# Designing a minibinder for a luciferase-like protein

How does a small protein grip a site that offers both backbone hydrogen bonds and greasy side chains? That is the problem posed by this luciferase-like domain-containing protein from Bacillaceae, where a strand lies beside a partly hydrophobic helix.

Target sequence: MRLSVLNQVPIGQDSTPEEALNQAVELVKITEDLGYTRYWVAEHHNTNGLASSSPEILMTRLAGATSSIQIGSGGVLLPQYAPLKVAENFRMLEAMYPERIDLGLGRSPGGSNETRLALTDHIKKSMSSFPRQLEELYGCLYISREHS

Starting binder: MKRVELEDLGVTLEYDEESDKIFIRRGKQLLAVVYKDKDGDIVFEVVDQRDIKLLEEHMKLVKAAQ

Folding the sequences together gives this model.
């Protein structure tokens, strides 16, 4: 039986983003010590109560603070990015922490249309559909694309 | 509907049959959600990071059930 923790990285009342991110790091160490299999961090944008807007950056810190637990994105909101960039980030994480990194992908809107437009160059771009982005991502990666 | 109170932690556990999830609250504040995902993994979803004791108690319960 596999046990996982999903952390939305909430900012508590009377707390700061710095405190929330530090708490996520402390929690992953405890999660590993308790024997959980995997620790996921989510991606959120344009929300007042959640501190994790870049799972990849946070995953680097989490994997560096632990030694064996699986660290994953639960998930990267692929529709908001170029698939090549997602693939490059994942390859770098995998190189630093072999066999410990899970790339989870999200299809759901990670925010409003305005948030998505703010994250991409909307002047010269049309938004691609999720299936096309997935094909591009898989073309940049091989294998081990599980979690959705 | 099943509701259980853990007095030592000051929280209530409420099982919701429609979603098949357990909601852990202190008063009105949601602290965590526990559920089984499609792959059969037990997921502890953290809503409030500061209550580490809940994670420890969850692991104790899992081990006792084995």

The 66-residue binder pairs its fifth strand with target residues R2 to L6 and lays its helix against target I30 to Y36. All structures and outcomes here come from computation, and none has been checked by experiment.

## 1. Position 52

Problem: Binder helix residue I52 touches target I30. What does I to L at position 52 do?

Solution: Predicted binding is about the same. Leucine keeps I30 and reaches target L27, apparently an equivalent fit from a similar side chain.

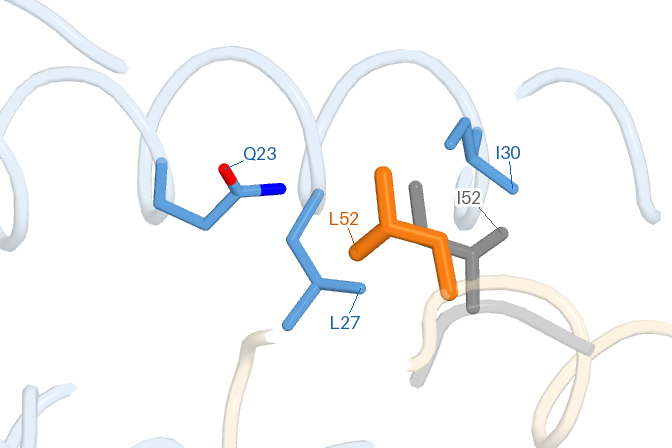
I to L at position 52 near target L27 and I30, with the old side chain gray, the new one orange and target residues blue. Here and below, any dashes link polar atoms that lie close in one sampled model; the discussion ignores those that don't recur across predictions.

## 2. Position 45

Problem: Binder strand residue E45 touches target L6 and hydrogen-bonds to Q8. How does E to R at position 45 fare?

Solution: The variant is neither a better nor a poorer predicted binder. Arginine keeps L6 but loses the bond to Q8, which may therefore contribute little.

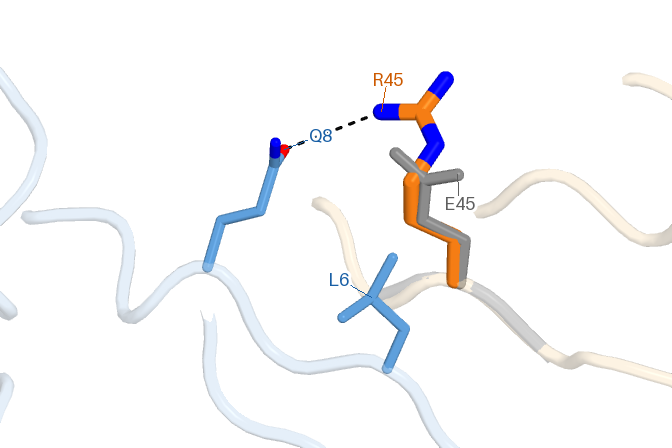
E to R at position 45, beside target L6 and Q8.

## 3. Position 56

Problem: Binder helix residue E56 rests against target L34. What follows from E to D at position 56?

Solution: The prediction hardly moves. The shorter acid still reaches L34, so the extra length seems unnecessary.

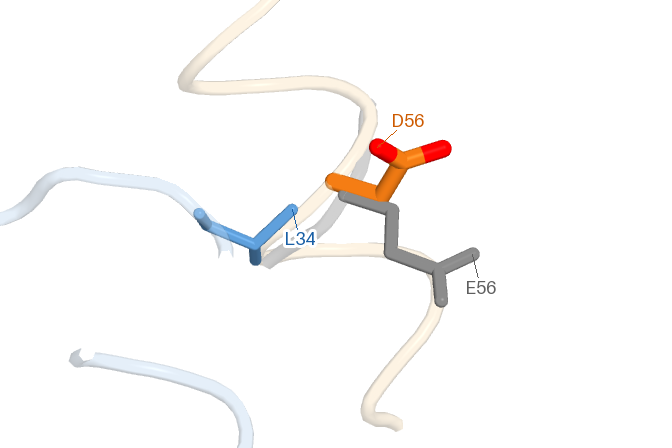
E to D at position 56, beside target L34.

## 4. Position 45

Problem: The running best still has E45 against target L6 and Q8. What about E to K at position 45?

Solution: This is a comparable predicted binder. Like arginine, lysine touches L6 without bonding to Q8, suggesting that either charge is acceptable.

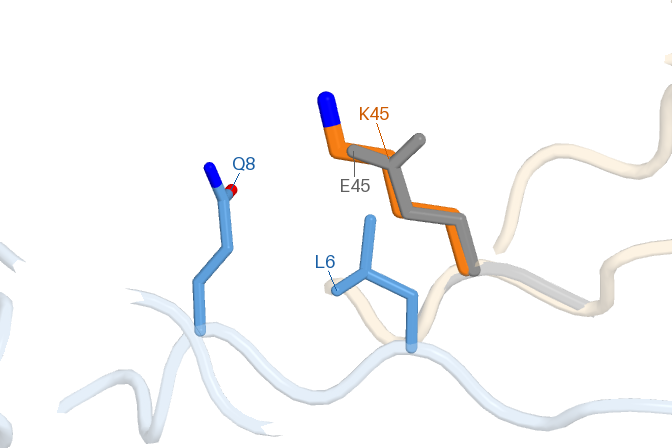
E to K at position 45, beside target L6 and Q8.

## 5. Positions 47 and 63

Problem: Binder loop residue V47 grazes target P10, and helix residue K63 grazes target L34. What happens with V to F at position 47 and K to P at position 63?

Solution: The variant is a far better predicted binder and becomes the running best. F47 lies against target Q8, and P63 against target L3. Binder V46 gains a backbone hydrogen bond to target Q8, and binder R50 reaches target G12, while binder L55 leaves target Y36. Extended strand pairing and new nonpolar contact may explain the gain, but neither replacement can be credited alone.

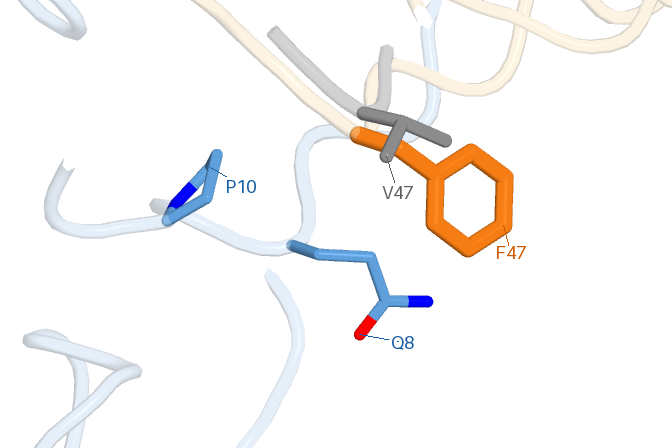
V to F at position 47, near target Q8 and P10.

## 6. Position 41

Problem: Binder strand residue D41 forms salt bridges with target R2 and R38. What does D to S at position 41 change?

Solution: Predicted binding stays level. Serine touches R2 and hydrogen-bonds to R38, while binder D39 forms a salt bridge with R38, perhaps compensating.

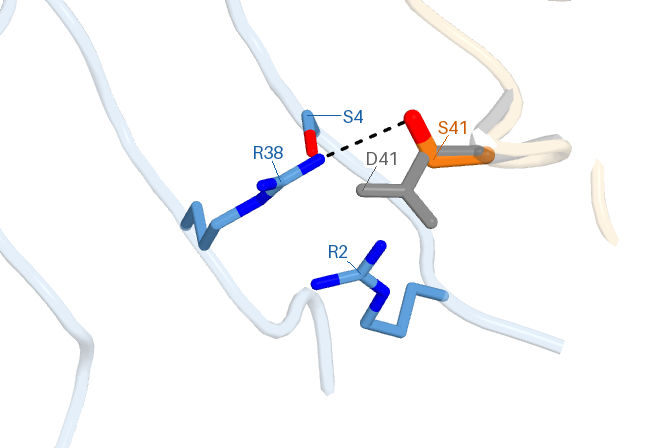
D to S at position 41, near target R2 and R38.

## 7. Position 42

Problem: Binder strand residue I42 touches target M1 and L3, and its backbone bonds to R2 and S4. What comes of I to Y at position 42?

Solution: The result is an equivalent predicted binder. Tyrosine loses L3 but keeps M1 and the backbone bonds, which probably matter more.

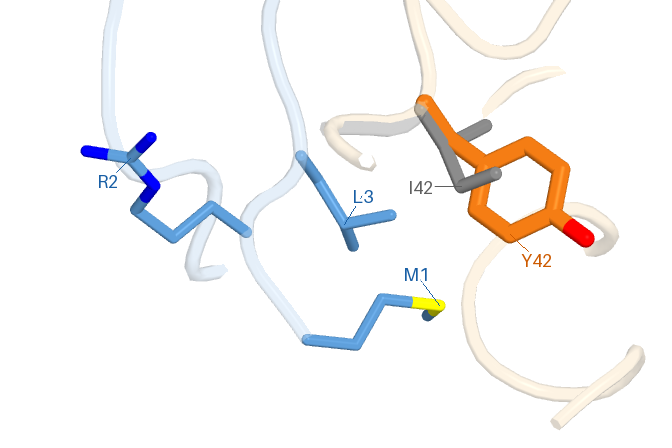
I to Y at position 42, near target M1, R2 and L3.

## 8. Position 52

Problem: In the running best, binder I52 touches target E26, L27 and I30. How does I to V at position 52 fare?

Solution: It gives a far poorer predicted binder. Valine reaches only I30, and neighboring contacts shift, with binder M59 losing target L27. Since leucine was tolerated earlier, valine is probably too short.

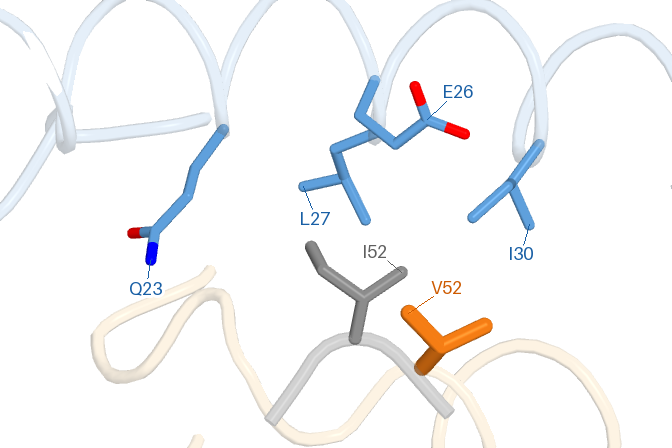
I to V at position 52, near target E26, L27 and I30.

## 9. Position 49

Problem: Binder loop residue Q49 hydrogen-bonds to target N7 and the backbone of P10, A20 and A24. What does Q to L at position 49 do?

Solution: The variant is a much poorer predicted binder. Leucine touches target N7, V9, P10 and Q23, but its side chain cannot hydrogen-bond, likely leaving the pocket's polar groups unsatisfied.

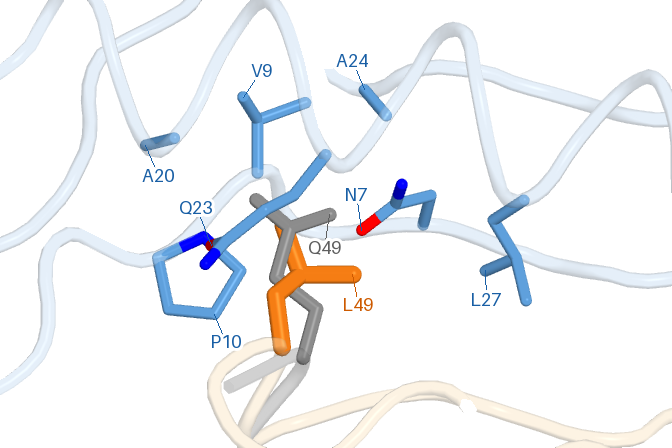
Q to L at position 49, among target N7, P10, A20 and A24.

## 10. Position 50

Problem: Binder loop residue R50 lies against target G12. What follows from R to N at position 50?

Solution: A far poorer predicted binder results. Asparagine hydrogen-bonds to target Q23 but leaves G12, so arginine's reach or charge may be what counts.

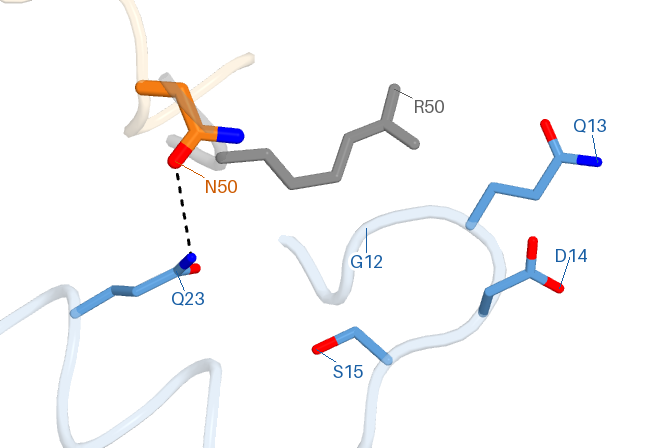
R to N at position 50, near target G12 and Q23.

## 11. Positions 35 and 48

Problem: Binder Y35, on the fourth strand, just brushes target L6, as loop residue D48 does target P10. What happens with Y to F at position 35 and D to A at position 48?

Solution: Together they make a much poorer predicted binder. F35 has no lasting target contact, A48 still brushes P10, and binder L55 loses target L27. These small changes explain little, and neither replacement can be singled out.

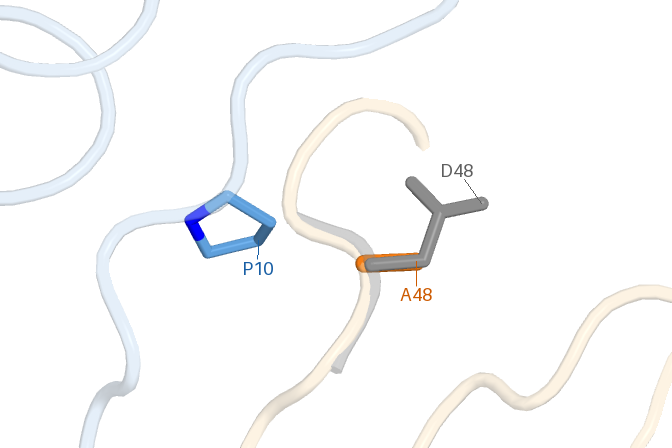
D to A at position 48, near target P10.

## 12. Position 46

Problem: Binder strand residue V46 touches target N7 and L27, and its backbone bonds to L6 and Q8. What about V to F at position 46?

Solution: This is a far poorer predicted binder. Its placement on the target is too uncertain to read contacts from, though the ring may be too bulky here.

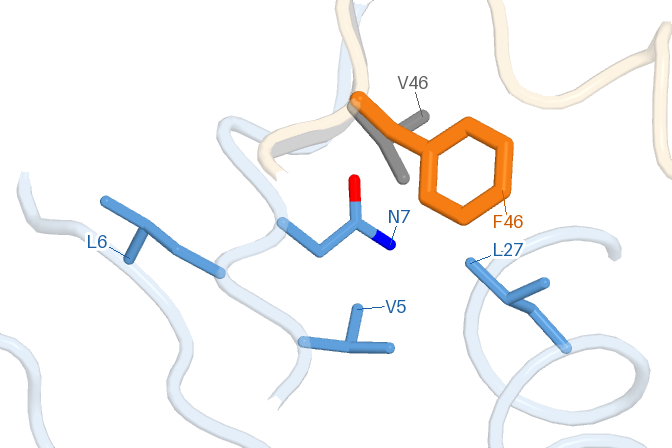
V to F at position 46, near target L6, N7 and L27.

## 13. Position 46

Problem: With binder V46 still against target N7 and L27, how does V to I at position 46 compare?

Solution: Predicted binding matches the running best. Isoleucine keeps the backbone bonds and touches target V5 and N7. Branched like valine and only slightly larger, it seems to fit where phenylalanine may not.

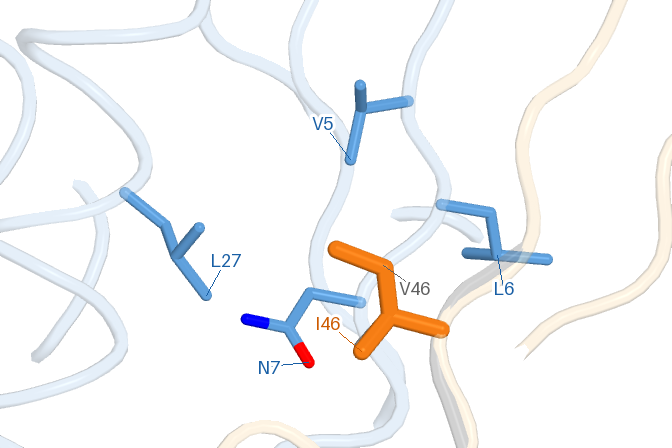
V to I at position 46, near target V5, N7 and L27.

## 14. Position 63

Problem: Binder helix residue P63 touches target L3. What does P to L at position 63 bring?

Solution: The variant is a better predicted binder and becomes the running best, retaining F47. Leucine keeps L3, which binder Q66 now also reaches. Restoring the backbone NH that proline lacks may steady the end of the helix.

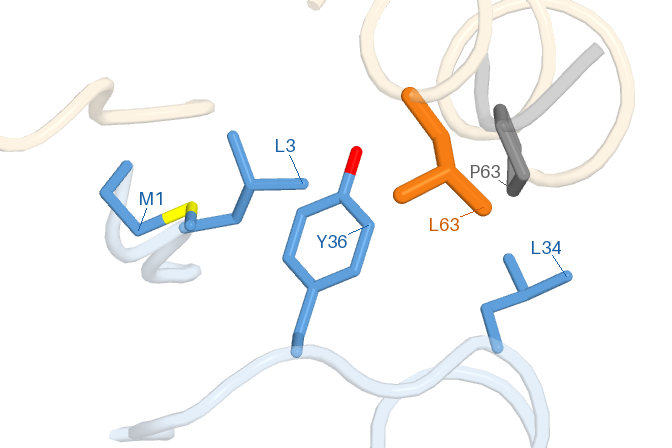
P to L at position 63, near target L3, L34 and Y36.

## 15. Position 26

Problem: Binder R26, on the third strand, has no lasting target contact. What does R to K at position 26 do?

Solution: The predicted binder is no better or poorer. Lysine also stays clear of the target and keeps the charge, which probably explains the tie.

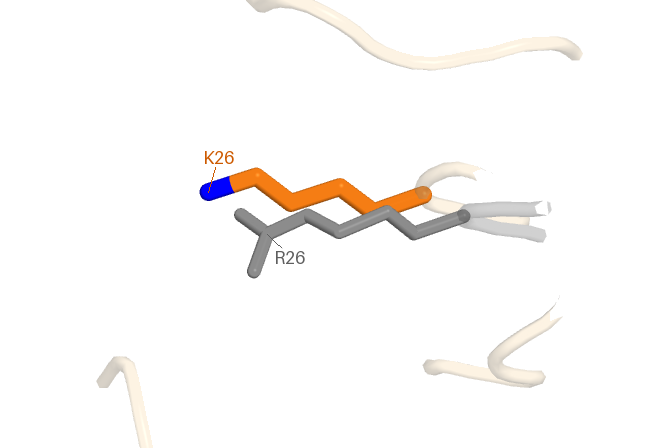
R to K at position 26, with no target residue close enough to draw.

## 16. Position 60

Problem: Binder helix residue K60 rests against target L34. What comes of K to N at position 60?

Solution: It yields a much poorer predicted binder. Asparagine makes no stable target contact. Lysine's long carbon chain probably covers L34, and asparagine is also less suited to helices.

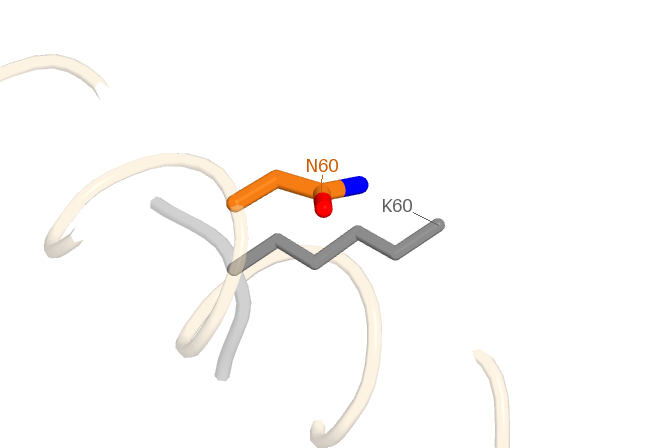
K to N at position 60, with the old binder laid onto the new pose and no target residue close enough to draw.

## 17. Position 58

Problem: Binder helix residue H58 initially hydrogen-bonded to target Y36 but has no lasting target contact in the running best. How does H to L at position 58 fare?

Solution: The variant is a better predicted binder and becomes the running best. Leucine makes no stable target contact either, so contacts do not explain the gain; it may stabilize the binder's own helix.

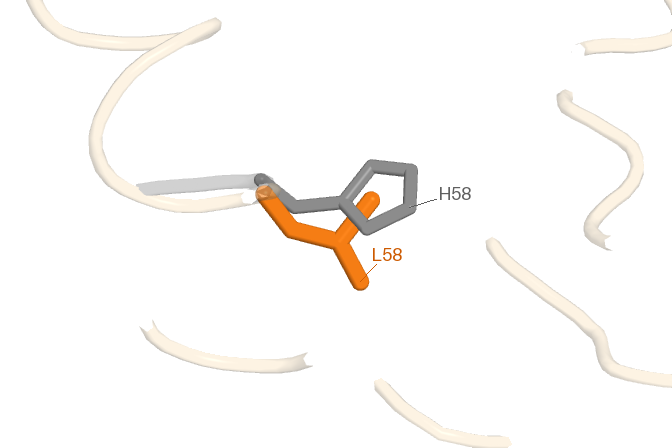
H to L at position 58, with no target residue close enough to draw.

## What this target wants

The overall best carries F47, L58 and L63. It is a far better predicted binder than the start, with a confidently modelled interface.

Final binder: MKRVELEDLGVTLEYDEESDKIFIRRGKQLLAVVYKDKDGDIVFEVFDQRDIKLLEELMKLVLAAQ

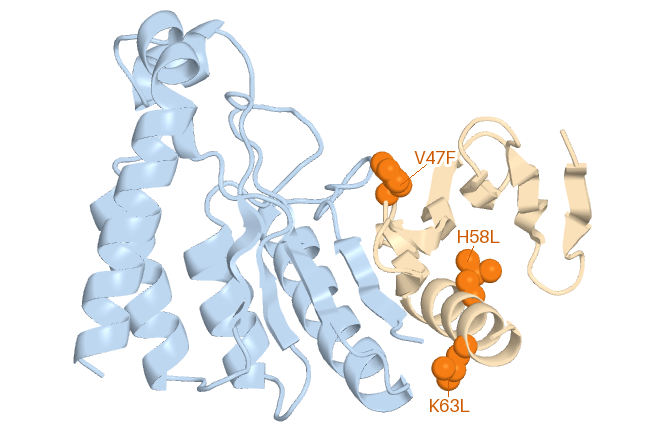
The final complex, with the target pale blue, the binder pale orange and side chains that differ from the start as orange spheres.

The predictions favor backbone pairing from binder positions 42, 44 and 46 to the target strand between R2 and Q8, with valine or isoleucine at 46. In the binder's next loop, they favor glutamine at 49 for the polar pocket and arginine at 50 against target G12. F47 is retained, though it was never tested alone.

Along the binder helix, they favor isoleucine or leucine at 52 near target L27, lysine at 60 over target L34, leucine at 63 against target L3, and leucine at 58. Binder positions 26, 41, 42, 45 and 56 tolerate the replacements tried.

The predictions disfavor a bulky ring at binder position 46, leucine in place of the hydrogen-bonding side chain at 49, shorter side chains at 50, 52 and 60, and removing the polar groups at 35 and 48 together.